Researcher: The target is rhamnolipids biosynthesis 3-oxoacyl-[acyl-carrier-protein] reductase from Actinomycetes.

Target sequence: MAESSLEEFSIQDWERVTQLCLTVPFFLTQALLPQLRAAASDEDPARVINIGSADGIKAPFLSTFPYPAAKAGLHHLTRQLGKVLGPEGIAVNAIAPGAFPSRRSAPVLAVHLDDFIAATPLRRIGRPDDIAGTVIYMASRAGAFLDGAVLSLDGGLVL

Starting minibinder: MSDEQVEILRSMGGVSFAIVQDALIEHVAEETGSEDPEELVKKGAEYIDRKVKEAKTPEELREVQREIMREAAKALGLEEEFDRFQ

Predicted starting complex, target first:
């Protein structure tokens, strides 16, 4: 995750982040339309699940500028694609995680763990099972009526 | 996609075909060593197409879907958790 001061944030890092977090998800969905349409069903639609971020909902204090913008854009794109593809039996949803341990978050958590815990109503960071169970729910029959949703999975962090 | 592949996908009957975008993108980025948007899209689509082509029956396609989800979980660091739920 690129981080730099407002004054020195490079266009190169801006473009890289927006491409990976917003542009690629759209075009990958486009490229997979043949498979999604073939698997489409009114009763149990094919699924696209995007990974957003709590940073796309509530402004972070970290100087990661293109990341929150791109994730907010991905949340809204999720809604638009859900609207467009729903009639074809394809559901599009997003999970917006809060603080979770991952390779991407490890440097931030090494410094800010207690800050995230204190800011989180459930008083912990997320666990691997929290995301795994949510993805399985969204992909299962239990999630078949979910479309265009952006689900905060953040222990209440963005409240 | 061939007509046969289309018929296999249609016969999944209630099995959800699901793509977890960030996990697929991270998987492809690690495999290729590239963050080029066009390459990520191309290689990501090729990965899914190849996996779908491996299935000759609906039962095989269910296993392919499970493999795709496992690779997605691996990219997110959640492989063991997904295995418990599958």

Modeller: The structures and the changes in binding all come from computation, and no measurement confirms them.

Researcher: What does S16->L + A45->I do in the binder?

Modeller: Predicted affinity falls sharply. Loop residue S16 hydrogen-bonds to target D44 and the A139 backbone, whereas leucine only rests against R47 and A139. Helical position 45 goes from grazing the target to leaning on its A31. Lost hydrogen bonds or crowding could be responsible.

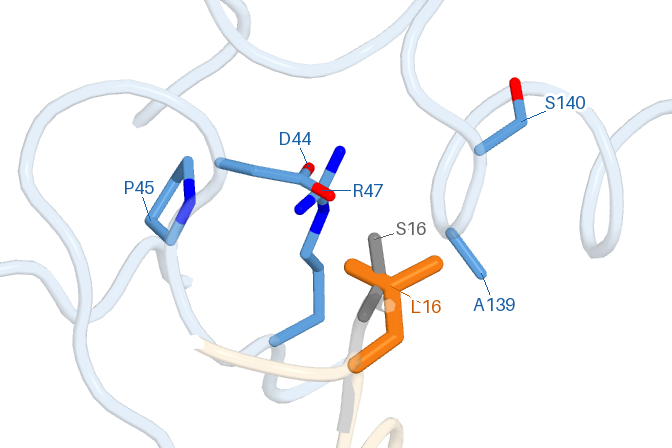
S16->L near target D44, R47 and A139, with the old side chain gray, the new one orange and target residues blue. Only one of the repeated predictions is pictured each time, with dashes for its possible hydrogen bonds; the text follows the consensus of the predictions, so the two can differ.

Researcher: How about E35->K + I48->D + F85->V?

Modeller: Predicted affinity drops steeply, and the candidate's placement is too uncertain to describe new contacts. Originally, E35 forms a salt bridge with target R16, I48 covers target L32, and F85 lies on target A132, G133 and I136. Reversing a paired charge, putting acid against leucine and shrinking a hydrophobic contact could each hurt.

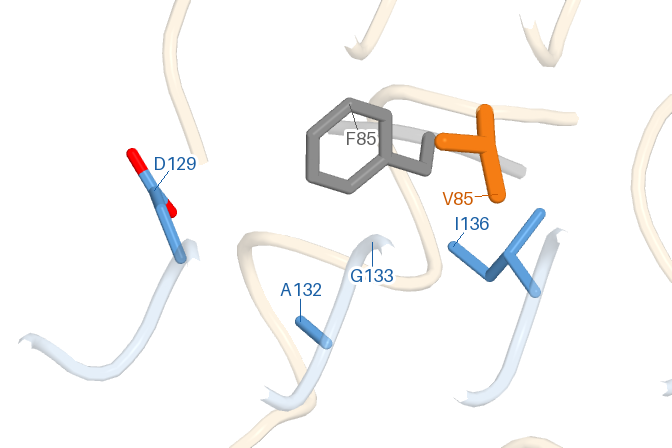
F85->V laid onto the earlier design's pose, near target A132, G133 and I136.

Researcher: And D22->L + P37->F + A45->L?

Modeller: There is a large fall in predicted affinity, again without a reliable binding geometry. Leucine cannot keep D22's salt bridge to target K71. P37, which touches target Q19, and A45 both become bulkier, so crowding is possible, though no single substitution can be blamed.

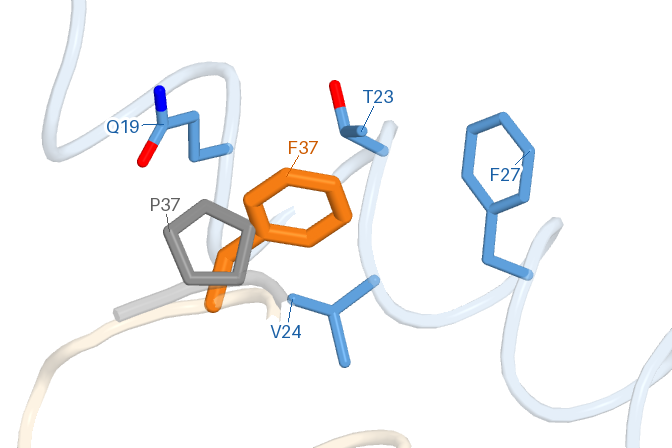
P37->F near target Q19, V24 and F27.

Researcher: What happens with Q21->Y + V41->E + F82->Y?

Modeller: Predicted affinity falls a long way. Y21 keeps much of glutamine's packing and still hydrogen-bonds to target T29. E41 loses target V24 and brings charge against F27 and L28, while Y82 keeps target I136 but loses A132 and V135. Added polarity on these hydrophobic surfaces is a plausible cause.

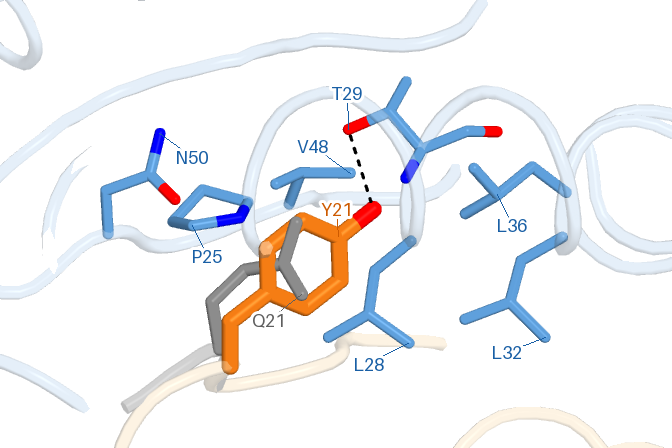
Q21->Y near target P25, L28, T29 and V48.

Researcher: What about Q21->I alone?

Modeller: Predicted affinity rises, making this the working design. Near the start of the binder's second helix, isoleucine gives up hydrogen bonds to target P25 and T29. It keeps the packing against P25, L28 and V48 and the backbone bond to I49. This largely nonpolar site apparently suits a hydrocarbon better than an amide.

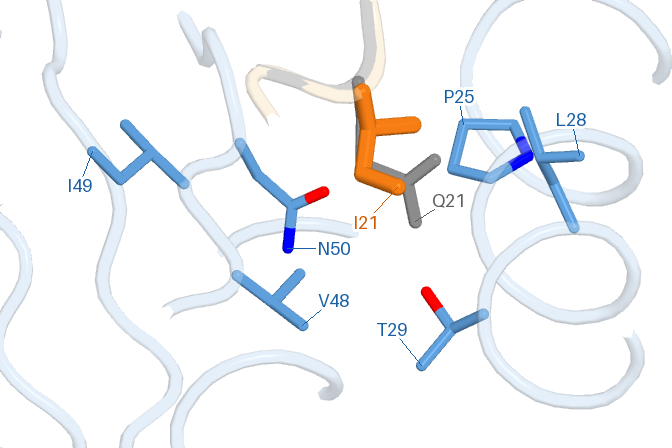
Q21->I among target P25, L28, T29 and V48.

Researcher: Next door, D22->Q?

Modeller: Predicted affinity holds about level, so the working design keeps D22. Glutamine loses the salt bridge to target K71, but retains the packing and backbone hydrogen bond at I51 and adds contact with N50. The charge seems dispensable.

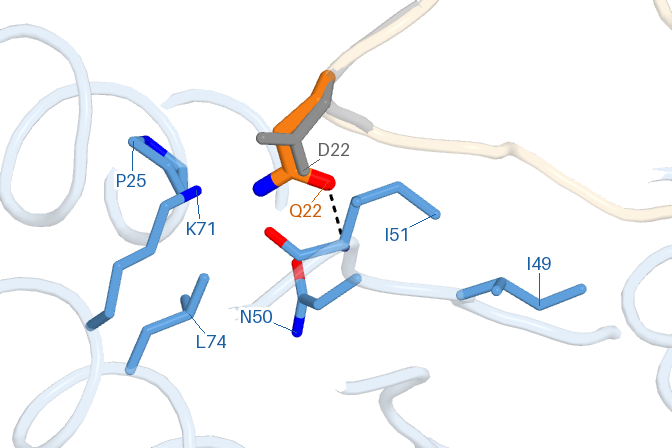
D22->Q near target N50, I51 and K71.

Researcher: How does E35->L + I48->F fare?

Modeller: Predicted affinity falls. L35, in a loop, still touches target L20 but cannot pair with R16. F48 reaches target Q35 as well as L32, while the binder's M1 and L9 lose their contacts. The extra aromatic surface may not repay these losses.

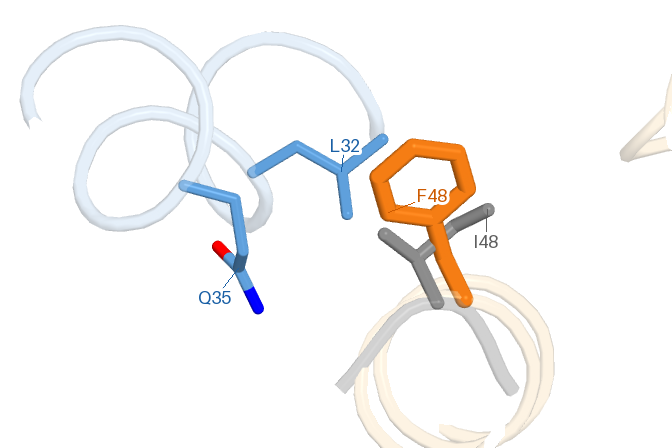
I48->F beside target L32 and Q35.

Researcher: And F17->N + E81->Q?

Modeller: This candidate lowers predicted affinity. In the binder's strand, N17 keeps the backbone bond to target R47 and contact with A39, but loses Q35, L36 and A46. Q81 preserves its packing and removes a like charge near target D129, so the lost hydrophobic cover at 17 is the likelier cause.

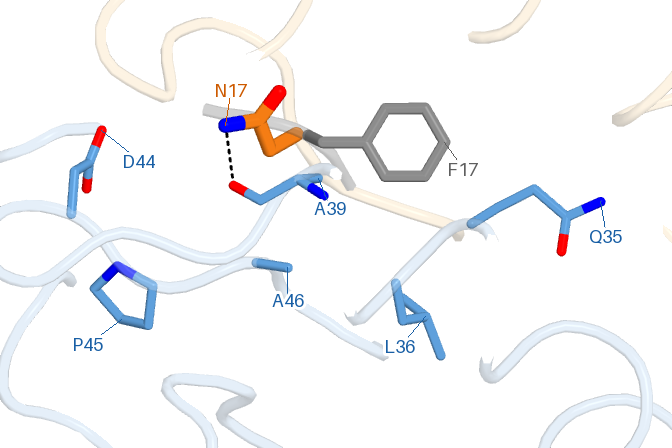
F17->N near target Q35, L36, A39 and A46.

Researcher: What comes of I8->F + F17->L + D22->Q?

Modeller: Predicted affinity rises, and all three enter the working design. Unlike asparagine, L17 stays against target Q35 and L36, as well as A39. Q22 again trades target K71 for N50, which changes little on its own. Position 8 has no lasting target contact either way. Leucine may fit better, but the contacts don't settle the credit.

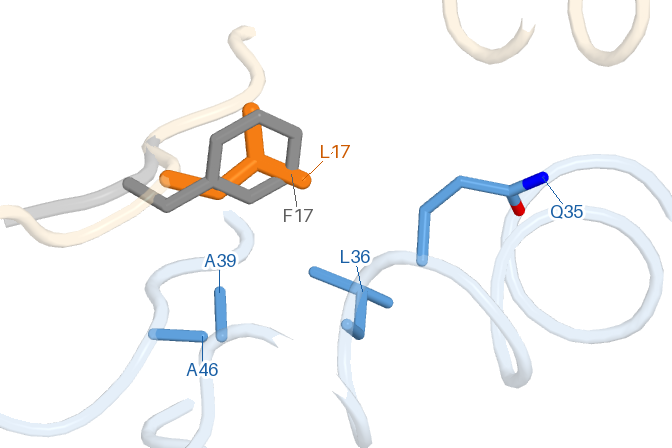
F17->L near target Q35, L36 and A39.

Researcher: What about L78->I + F85->L?

Modeller: Predicted affinity goes up, and the working design takes both. In the binder's last helix, I78 adds target A132 to its contacts with P128 and I131. L85 releases target D129 and G133 but keeps A132 and I136, and binder Q86 now reaches I136. Together, these aliphatic side chains may sit more comfortably along the target helix.

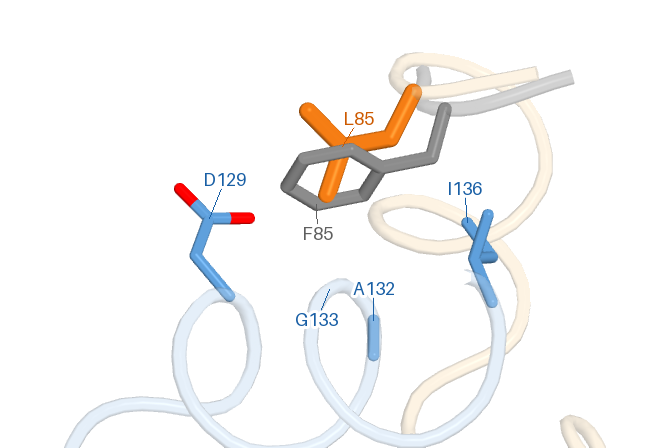
F85->L near target D129, A132, G133 and I136.

Researcher: And V15->K + A45->V + D49->N?

Modeller: Predicted affinity declines. K15 only brushes target D44, V45 adds target L32 to its A31 contact, and N49 keeps the hydrogen bond to target Q35. Elsewhere, binder Q22 loses its N50 contact and its hydrogen bond to I51. Extra bulk at 45 might shift the binder, though it isn't isolated here.

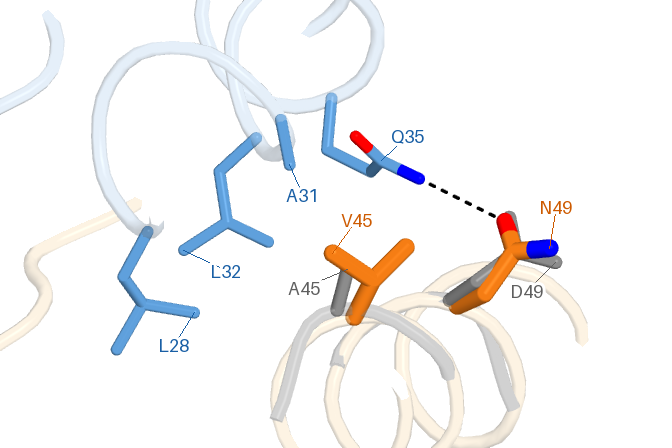
A45->V and D49->N near target A31, L32 and Q35.

Researcher: What does R84->P do?

Modeller: Predicted affinity falls. The salt bridge to target D129 disappears, and binder E81 slips off target P128. Proline also lacks the backbone hydrogen a helix needs, so both lost charge and local distortion may contribute.

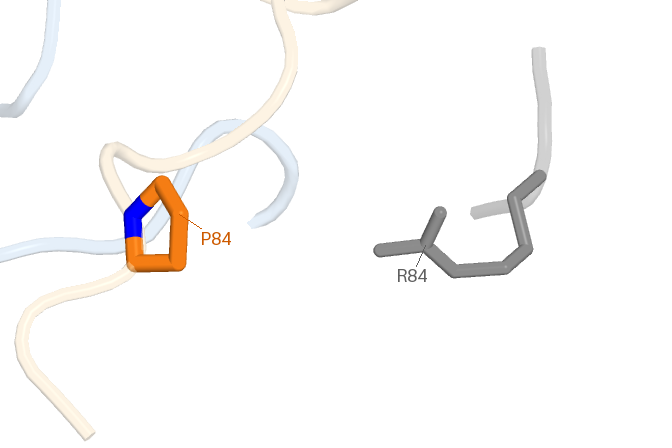
R84->P with the old binder laid onto the new pose and no target residue close enough to draw.

Researcher: How about V6->L + D49->N + Q86->A?

Modeller: Predicted affinity is essentially unchanged, and the working design stands. L6 loses valine's contact with target A38, terminal A86 only skims I136, and N49 still hydrogen-bonds to Q35. These outlying contacts seem to matter little, and an amide appears sufficient at 49.

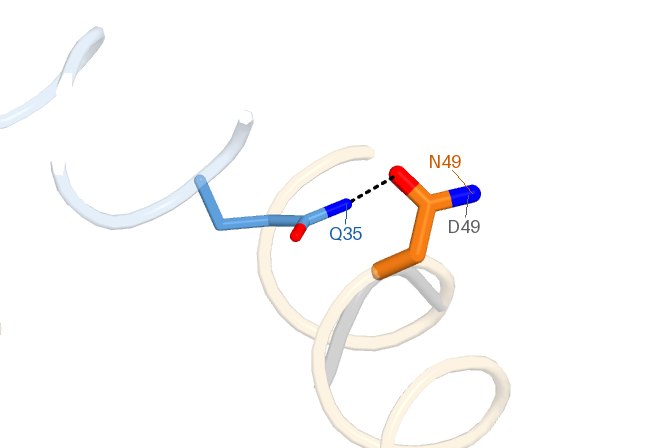
D49->N beside target Q35.

Researcher: And G14->S + I21->M + Q86->A?

Modeller: Predicted affinity barely moves, so none is kept. M21 retains target P25 and exchanges V48 for L28, T29 and N50, suggesting that the site accepts another aliphatic shape. Loop residue S14 hardly meets the target, and A86 again loosens the contact with I136.

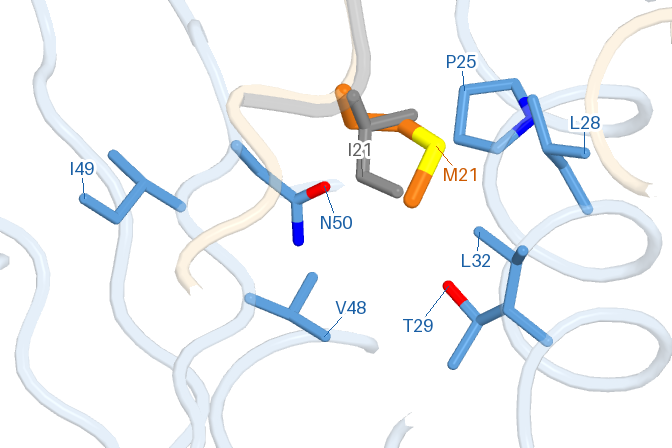
I21->M near target P25, L28, T29 and N50.

Researcher: What follows from V15->L + L24->E + F82->E?

Modeller: Predicted affinity plunges. Position 15 remains marginal, but E24 largely withdraws from target L28, and E82 loses target I136. Both helical positions now offer a carboxylate to a hydrophobic surface, where shedding water is costly. That probably explains much of the fall.

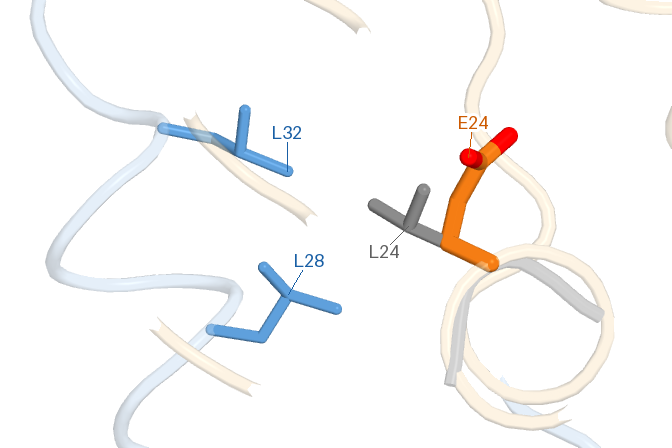
L24->E near target L28 and L32.

Researcher: How does A29->R + E54->K do?

Modeller: Predicted affinity stays much the same, and neither is adopted. R29 gains contact with target L20 but approaches the positive R16 and R104, so packing and repulsion may cancel. Position 54 has no stable target contact with either charge.

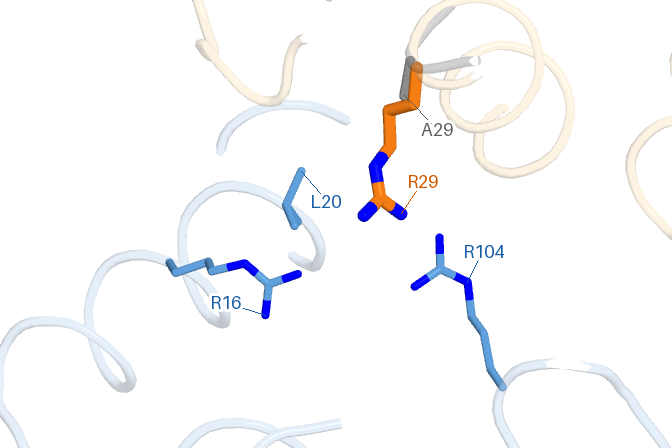
A29->R near target R16, L20 and R104.

Researcher: And A18->W + I25->L?

Modeller: Predicted affinity falls heavily. In the strand, W18 adds target R47 and V135 to alanine's A139 contact. However, L25 keeps only target V24, losing P25 and L28, and binder Q22 and L40 lose contacts too. Tryptophan may wedge the surfaces apart, or position 25 may need isoleucine's branching.

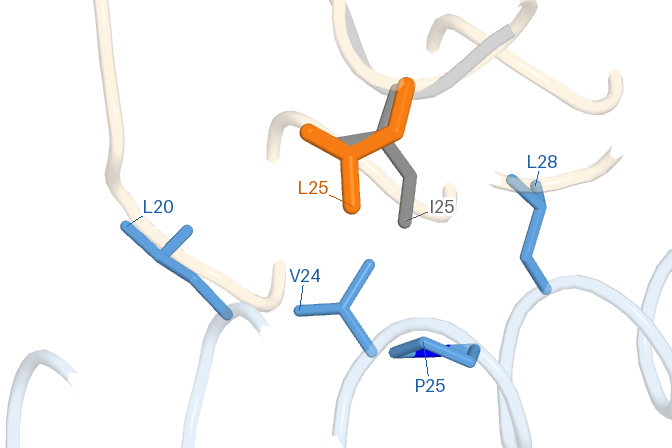
I25->L near target V24, P25 and L28.

Researcher: What about L17->P?

Modeller: Predicted affinity drops. P17 keeps a backbone bond to target R47 but leaves Q35 and L36 for A39, and binder A18 loses target A139. Like asparagine, proline seems unable to cover this patch, and it may also strain the strand.

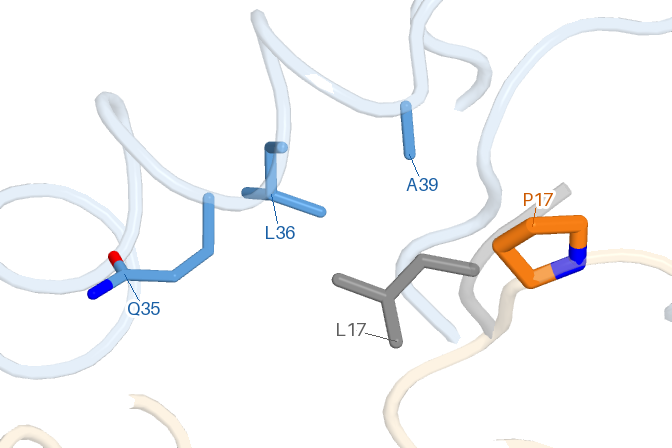
L17->P near target Q35, L36 and A39.

Researcher: Which design comes out best overall?

Modeller: The working design carrying I8->F + F17->L + Q21->I + D22->Q + L78->I + F85->L. Its predicted affinity is far above the start, and its interface is modelled with confidence.

Its sequence: MSDEQVEFLRSMGGVSLAIVIQALIEHVAEETGSEDPEELVKKGAEYIDRKVKEAKTPEELREVQREIMREAAKALGIEEEFDRLQ

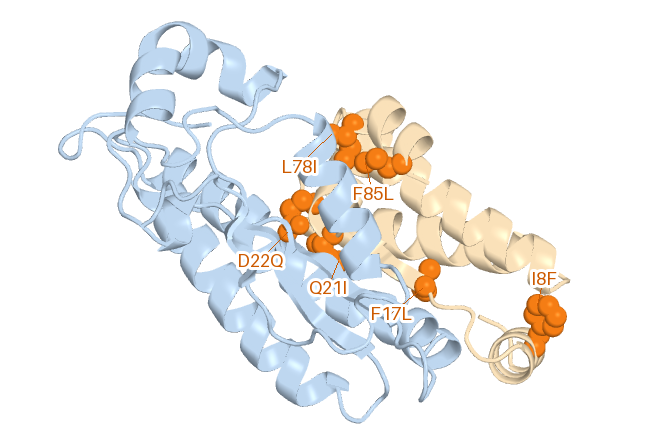
The final complex, with the target pale blue, the binder pale orange and side chains that differ from the start as orange spheres.

Researcher: What does this target want from a binder?

Modeller: The predictions favor backbone pairing from binder positions 17, 19 and 21 to target R47 and I49, surrounded by well-fitted hydrophobic side chains. That means leucine at 17 against target L36, and isoleucine or methionine at 21 against P25. Binder L24, I25, V41 and I48 cover the target helix from V24 to L32, while I78, F82 and L85 cover the one from P128 to I136.

Among polar contacts, the predictions favor keeping binder S16, E35 paired with target R16, and R84 paired with target D129. Positions 22 and 49 accept an acid or an amide.

They disfavor proline at 17 or 84. Candidates that put acids on the hydrophobic patches or enlarge A18 or A45 also lose predicted affinity, though those substitutions come only in combinations, so their individual costs remain uncertain.